A proline lodged in a strand, with a backbone carbonyl to offer but no amide hydrogen, is the most distinctive residue of this site on a FlgD Ig-like domain-containing protein from Streptomyces. The binder is a 65-residue, two-helix miniprotein that starts without a reliably predicted pose.

Target: MALDTRNDYEPDEKPSFRMRATNTSSTHCKADFGPKAAVLTIQNDSAEVVWSSKDCPRPGQDLVLNVPAKSAISHTVEWDRTRSEPKCATPPAGRVPAGTYLVELRFPGEPVKPQSFVLKKG

Starting binder: SPEELAAREEALKLALKAAMGAKPRVKERIKRRGGATEEERRELRRIFRELMAISEALREVKEAQ

Here is the predicted structure of the unmutated complex.
């Protein structure tokens, strides 16, 4: 499992995070890209979590996909630059400030390399 | 001790901030040149290892508190 994102984003762009599941075996497997199974977490440069995919998932976001033998599939999540709180609690209003952010993916099995990216100033 | 854990957490946050900033700077340099040198590829690998290690260490320190 790998995580990709762009190096930086302009103020009018939504950051996107591409999760790639690669099956190197000779048999098919399943990958769960649902927001609670493949948990994305974004933190600012003070190590404060500003958003997580598990905090307020929309209904119908469960996504278990078949990964054919010796192939890869991907799923992309867009972020609107707003904070989240667990259990859909009301987060602080407004978009997060410009700066450097880290996105992490927690997925069953092997650790996934985190990615840092820049939200450019408007 | 609680003091030692808090001090370690602060040191790890500073290291994380530095590593988080390093990756975009190297990537931008590569983009402007139109390709990565072998030294830049090694630097990116080192930065990714640092990010993984620091993130894990922070998780551990926060769990211990």
């Amino acid at each position: 499992m790998a995580l990709d994102t762009r190096n930086d984003y302009e103020p009018d762009e939504k950051p996107s995070f591409r999760m790639r599941a690669t099956n190197t075996s000779s048999t098919h497997c399943k990958a769960d890209f649902g927001p609670k199974a493949a948990v994305l977490t974004i933190q600012n440069d003070s190590a404060e979590v500003v958003w997580s995919s598990k905090d307020c998932p929309r209904p119908g976001q469960d996504l278990v996909l078949n990964v054919p033998a010796k192939s890869a599939i991907s799923h992309t999540v867009e972020w609107d630059r707003t904070r989240s709180e667990p259990k859909c609690a009301t987060p602080p209003a407004g978009r997060v400030p410009a700066g450097t952010y880290l996105v992490e993916l927690r997925f069953p099995g092997e650790p996934v390399k985190p990615q840092s990216f820049v939200l450019k100033k408007g | 001790s609680p003091e030692e854990l808090a001090a370690r957490e602060e040191a790890l946050k500073l290291a994380l901030k530095a590593a988080m900033g390093a990756k975009p700077r190297v990537k931008e340099r590569i983009k402007r040149r139109g390709g990565a040198t072998e030294e830049e590829r090694r630097e990116l690998r080192r930065i990714f290892r640092e990010l993984m290690a620091i993130s894990e260490a922070l998780r551990e320190v926060k769990e211990a508190q």

Every structure and outcome here is computed, with nothing measured at the bench. Each candidate mutates the reference, the best binder so far. Three-letter residue names belong to the target unless marked as the binder's.

The first candidate changes lysine 17 to arginine and proline 24 to glutamine, both in helix 1 and without defined contacts. It underperforms in silico. There is still no dependable pose to explain why.

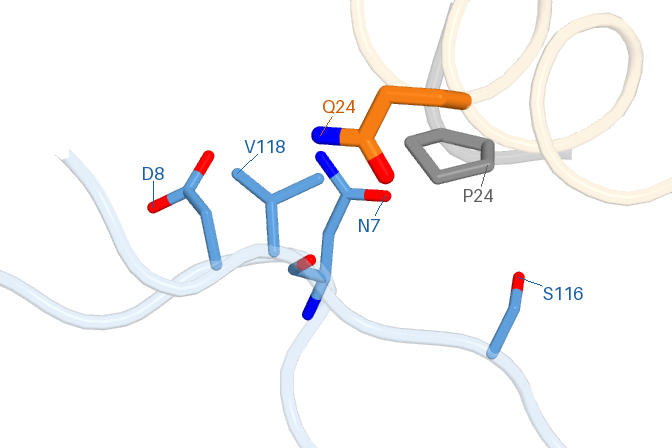
Proline 24 to glutamine near Asn7, Asp8, Ser116 and Val118, with the old side chain gray, the new orange and target residues blue. Each close-up shows one of several predicted models, with close polar atoms joined by dashes; the description keeps to bonds found in a majority of the models.

Next comes phenylalanine 48 to glutamine, at a helix 2 position also lacking defined contacts. This candidate outperforms the start in silico by a wide margin and becomes the reference. A pose emerges, with the glutamine hydrogen-bonded to the backbone of Pro114, the strand proline. Its amide probably fixes the register by satisfying that carbonyl, which phenylalanine cannot do.

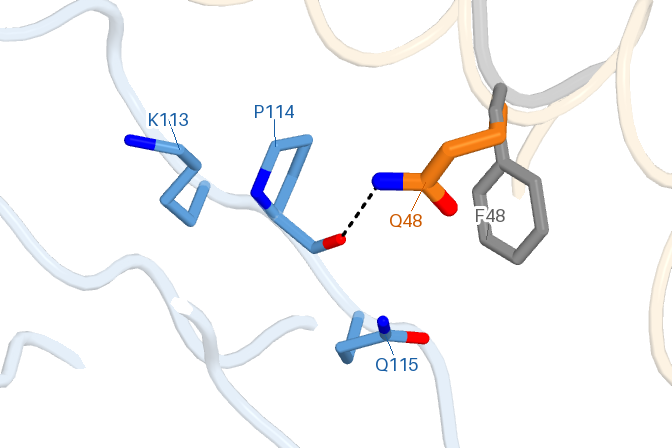
Phenylalanine 48 to glutamine beside Lys113, Pro114 and Gln115.

Lysine 23 to leucine replaces a helix 1 residue that hydrogen-bonds to Gln115. The result is level in silico, so lysine stays. Leucine rests against Gln115 while binder Lys27 picks up a hydrogen bond to it, perhaps compensating.

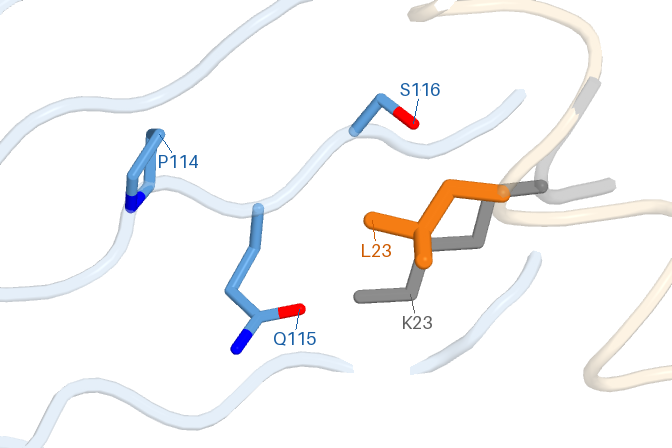
Lysine 23 to leucine beside Pro114, Gln115 and Ser116.

Three mutations follow together: lysine 17 to methionine, methionine 20 to arginine and serine 55 to methionine. The lysine lies against Asp45, the methionine nestles among Asp45, Thr100, Tyr101, Leu102 and Ser116, and the serine hydrogen-bonds to Glu104. In silico, the candidate underperforms badly. No reliable pose survives; burying a charge at 20 is a plausible cause, though not an isolated one.

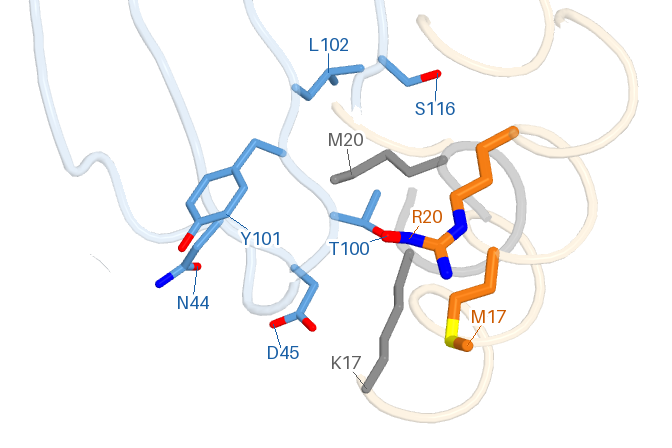
Methionine 20 to arginine and lysine 17 to methionine, with Asp45, Thr100, Tyr101, Leu102 and Ser116.

Methionine 20 to tryptophan alters that same enclosed position alone. It too underperforms heavily in silico. The pose dissolves, suggesting that the niche accepts a slender, flexible chain but not a rigid double ring.

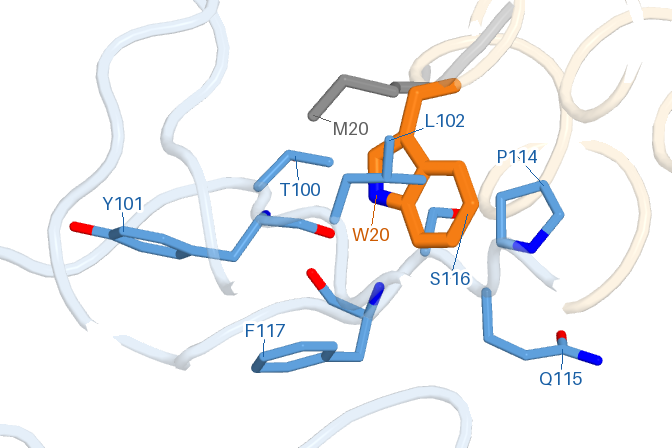
Methionine 20 to tryptophan, overlaid on the earlier pose near Thr100, Tyr101, Leu102 and Ser116.

Proline 24 to valine, at a contact with Val118, is paired with glutamate 63 to glutamine, which has no lasting partner. The pair outperforms the reference in silico, and both are carried forward. Valine touches Ser116 and Val118, and its backbone hydrogen-bonds to Asn7. Position 63 stays unengaged, so relieving helix 1 of a proline is the likelier explanation, although neither mutation is tested alone.

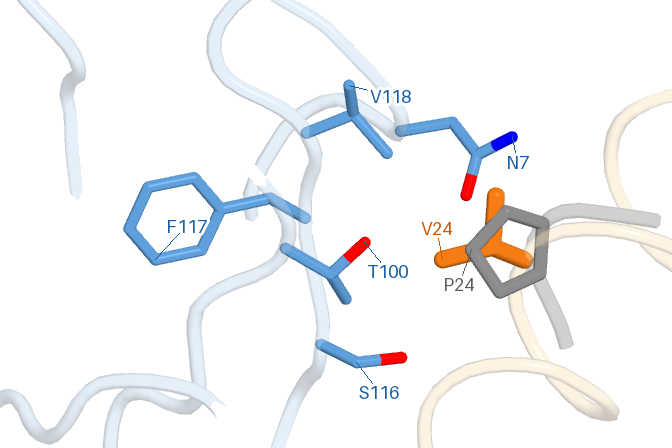
Proline 24 to valine among Asn7, Ser116 and Val118.

Lysine 27 to tyrosine and methionine 52 to glutamate alter contacts with Asn7 and with Pro111 and Pro114, respectively. This combination underperforms in silico. Tyrosine adds a hydrogen bond to Asn7, but glutamate retains only Pro114, and the backbone hydrogen bonds of binder Met20 and Val24 disappear. Those losses may outweigh the gain.

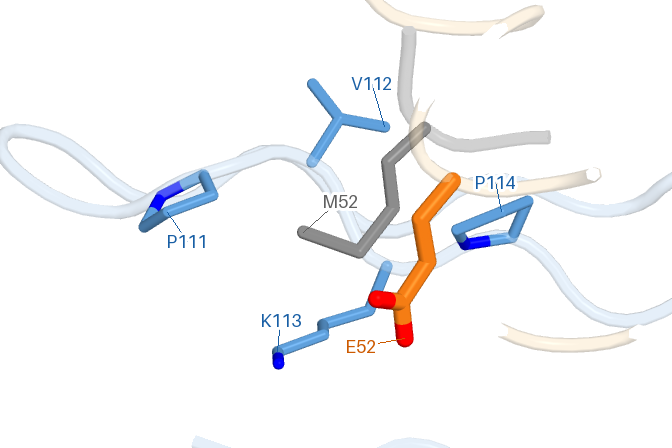
Methionine 52 to glutamate beside Pro111, Val112, Lys113 and Pro114.

Methionine 52 to glutamate returns, now with lysine 13 to glutamate, where the lysine leans on Ala47. The candidate falls far short, underperforming in silico. The binder docks differently, its Glu13 reaching Pro114, Gln115 and Ser116 and its Glu52 left unpartnered. Added negative charge near the Asp45 loop may disfavor the former arrangement.

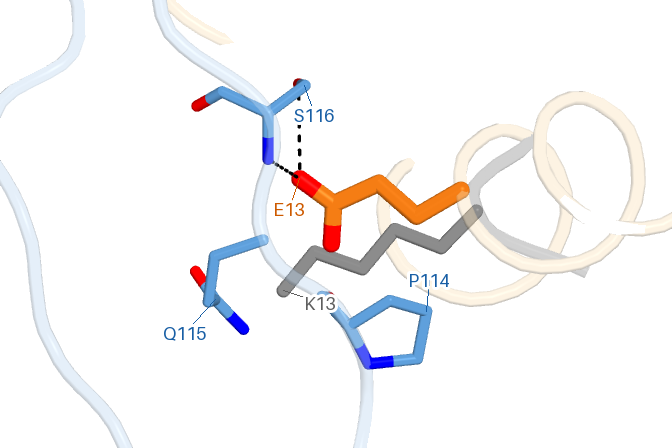
Lysine 13 to glutamate near Pro114, Gln115 and Ser116, with the old binder overlaid on the new pose.

In helix 2, serine 55 to asparagine changes the partner of Glu104, while arginine 59 to tryptophan removes a positive charge close to Arg106. Together they underperform markedly in silico. Asparagine hydrogen-bonds to Gln43 and Glu104, and tryptophan lies on Arg106, yet helix 1 loses backbone hydrogen bonds to Ser116 and Asn7. The extra bulk may lever the binder out of place.

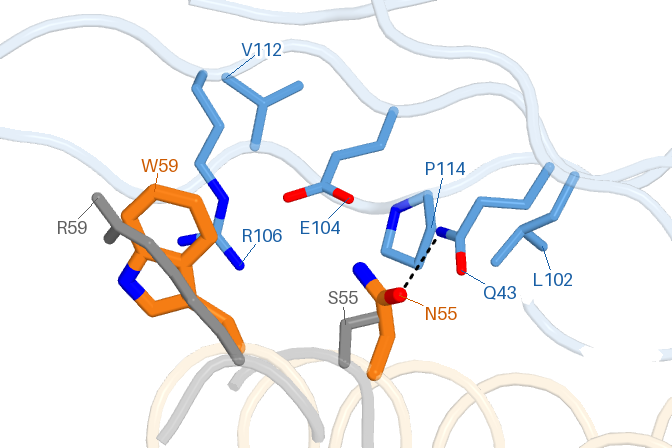
Serine 55 to asparagine and arginine 59 to tryptophan, with Gln43, Leu102, Glu104 and Arg106.

Another candidate combines lysine 17 to tyrosine, at the Asp45 contact, with glutamate 28 to leucine and arginine 59 to tyrosine, removing like charges near Asp8 and Arg106. It underperforms in silico. The pose changes: binder Tyr17 meets Lys113 and Pro114, Tyr59 meets Asn7, Asp8 and Val118, and position 28 has no steady partner. With everything moved, no single mutation can be blamed.

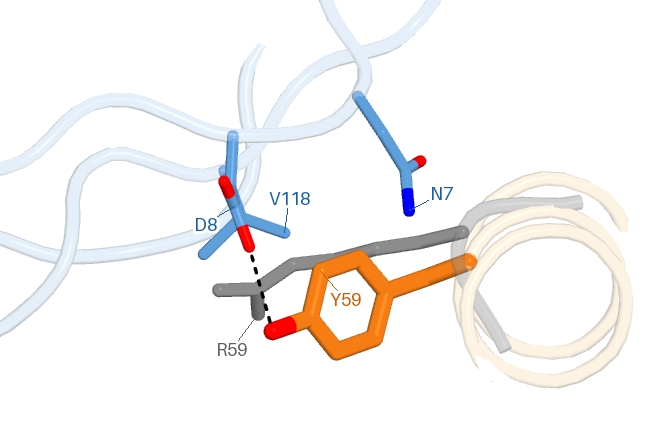
Arginine 59 to tyrosine near Asn7, Asp8 and Val118, with the old binder overlaid on the new pose.

Glutamate 28 to arginine, on its own, reverses the charge near Asp8. The outcome is a large underperformance in silico. A salt bridge to Asp8 does form, but binder Glu56 loses its own to Arg106, and binder Gln48 and Leu51 lose packing against Pro114. A gain on helix 1 apparently comes at the expense of helix 2.

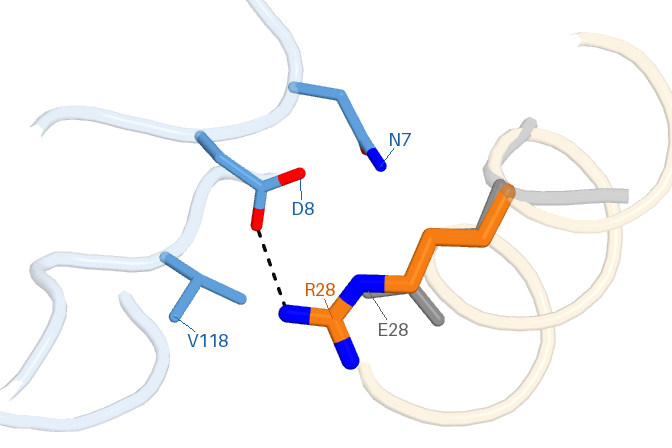
Glutamate 28 to arginine beside Asn7, Asp8 and Val118.

Glutamine 48 to isoleucine, at the Pro114 hydrogen bond, arrives with arginine 59 to leucine, near Arg106. These underperform severely in silico. In a different pose, isoleucine touches Ala47 and leucine touches Asn7. Like phenylalanine, isoleucine has no side-chain donor, which fits an anchoring role for glutamine, though position 59 may contribute.

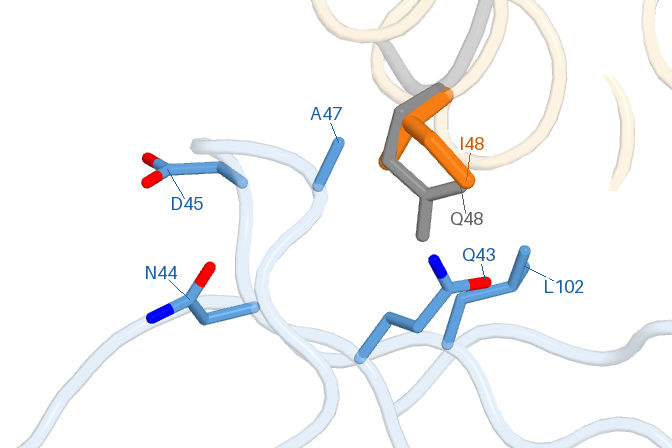
Glutamine 48 to isoleucine near Gln43, Asp45, Ala47 and Leu102, with the old binder overlaid on the new pose.

Lysine 17 to leucine, glutamate 56 to alanine and arginine 59 to isoleucine replace, in order, the Asp45 contact, a residue that pairs with Arg106 and touches Val112, and the neighbor of Arg106. In silico the trio underperforms by a long way. No pose is dependable, perhaps because charged partners for a polar surface have been stripped away.

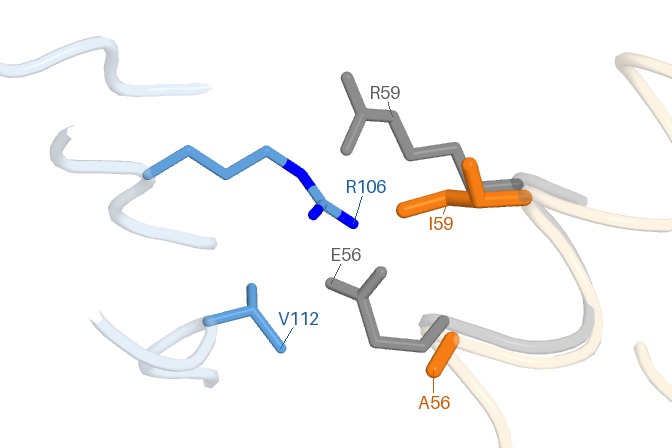
Arginine 59 to isoleucine and glutamate 56 to alanine, overlaid on the earlier pose beside Arg106 and Val112.

Next, lysine 13 to arginine, lysine 23 to threonine and glutamate 56 to tyrosine alter the contacts with Ala47, Gln115, and Arg106 and Val112, respectively. This set also underperforms sharply in silico. Arginine hydrogen-bonds to the backbone of Ser46 and Ala47, and threonine touches Ser116, but tyrosine finds no lasting partner and binder Met20 leaves Ser116. Losing the salt bridge at 56 may be part of the cost.

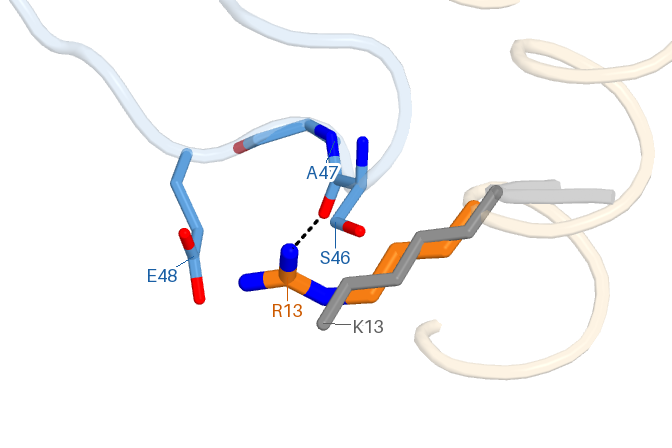
Lysine 13 to arginine beside Ser46, Ala47 and Glu48.

Lysine 27 to tyrosine and methionine 52 to glutamate revisit the Asn7 and proline contacts, joined by lysine 31 to glutamate, where the lysine has no steady partner. This candidate outperforms the reference in silico, and all three are kept. Tyrosine lies against Asn7, binder Glu52 against Pro114, and binder Glu31 forms a salt bridge with Lys120 despite nearby Asp8. The other two mutations underperformed as a pair, so position 31 makes the difference here, probably through that bridge.

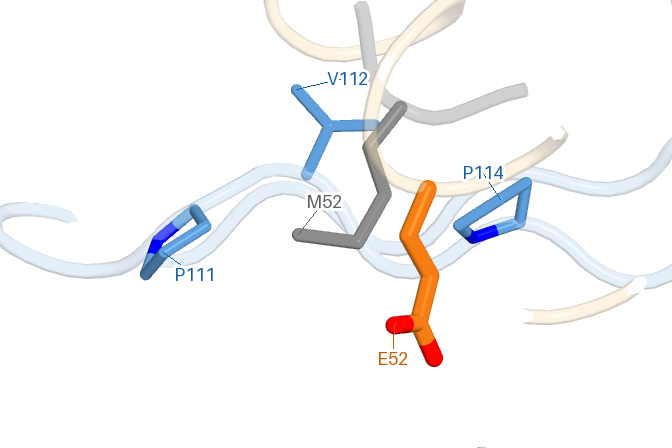
Methionine 52 to glutamate beside Pro111, Val112 and Pro114.

Glutamate 31 to lysine reverses the partner of Lys120, alongside leucine 51 to isoleucine, where leucine only grazes Leu102, Pro114 and Ser116. The candidate underperforms greatly in silico. Its pose becomes unreliable. Losing the bridge probably hurts, but the same sequence with leucine at 51 held a pose, implicating the beta-branched isoleucine too.

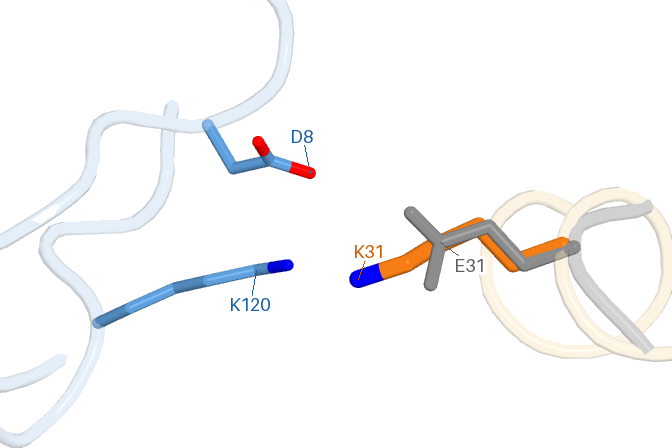
Glutamate 31 to lysine, overlaid on the earlier pose near Asp8 and Lys120.

Lysine 23 to aspartate, where lysine now hydrogen-bonds to the Ser116 backbone, is combined with leucine 51 to glutamine at that same light contact. Underperformance in silico is again large. No pose holds; aspartate cannot donate lysine's hydrogen bond, and glutamine may disturb nonpolar packing, but their effects cannot be separated.

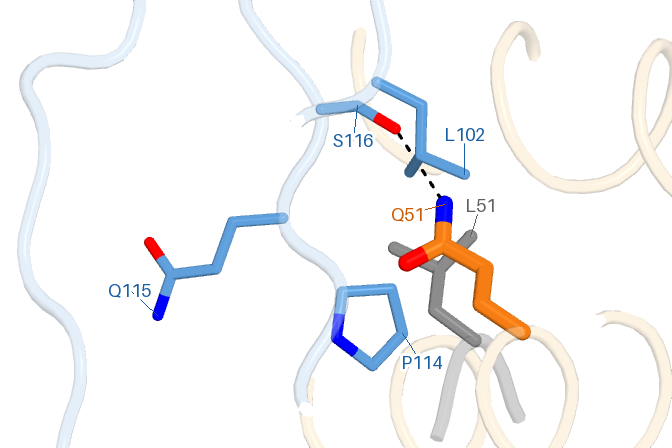
Leucine 51 to glutamine near Leu102, Pro114, Gln115 and Ser116.

The best design overall carries binder Val24, Tyr27, Glu31, Gln48, Glu52 and Gln63. It far outperforms the start in silico, with a confidently predicted interface.

Final binder: SPEELAAREEALKLALKAAMGAKVRVYERIERRGGATEEERRELRRIQRELEAISEALREVKQAQ

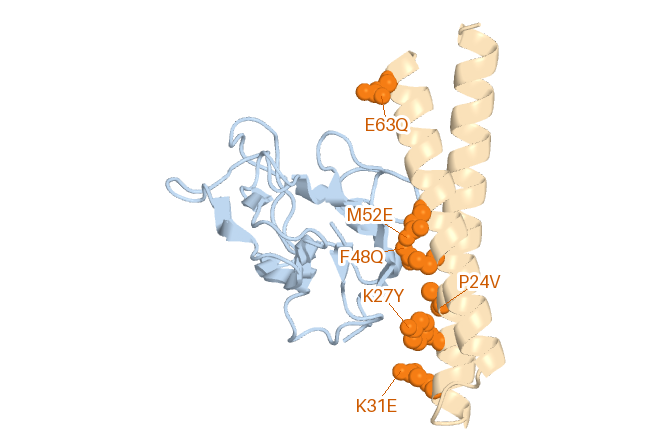
The final complex, target pale blue and binder pale orange, with side chains that differ from the start as orange spheres.

For this target, the predictions favor a glutamine at binder position 48 donating to the Pro114 backbone, a flexible methionine at 20 settled by Thr100, Tyr101 and Leu102, and an acid at 31 facing Lys120. With less direct support, they favor valine over proline at 24, leucine at 51, a small serine at 55 for Glu104, and glutamate at 56 by Pro111 and Val112. They disfavor bulk at 20, nonpolar residues at 48 and arginine at 28. Every candidate replacing binder Lys13, Lys17 or Arg59 also underperforms, though always with other mutations present. Above all, the models reward a new contact only when both helices stay seated.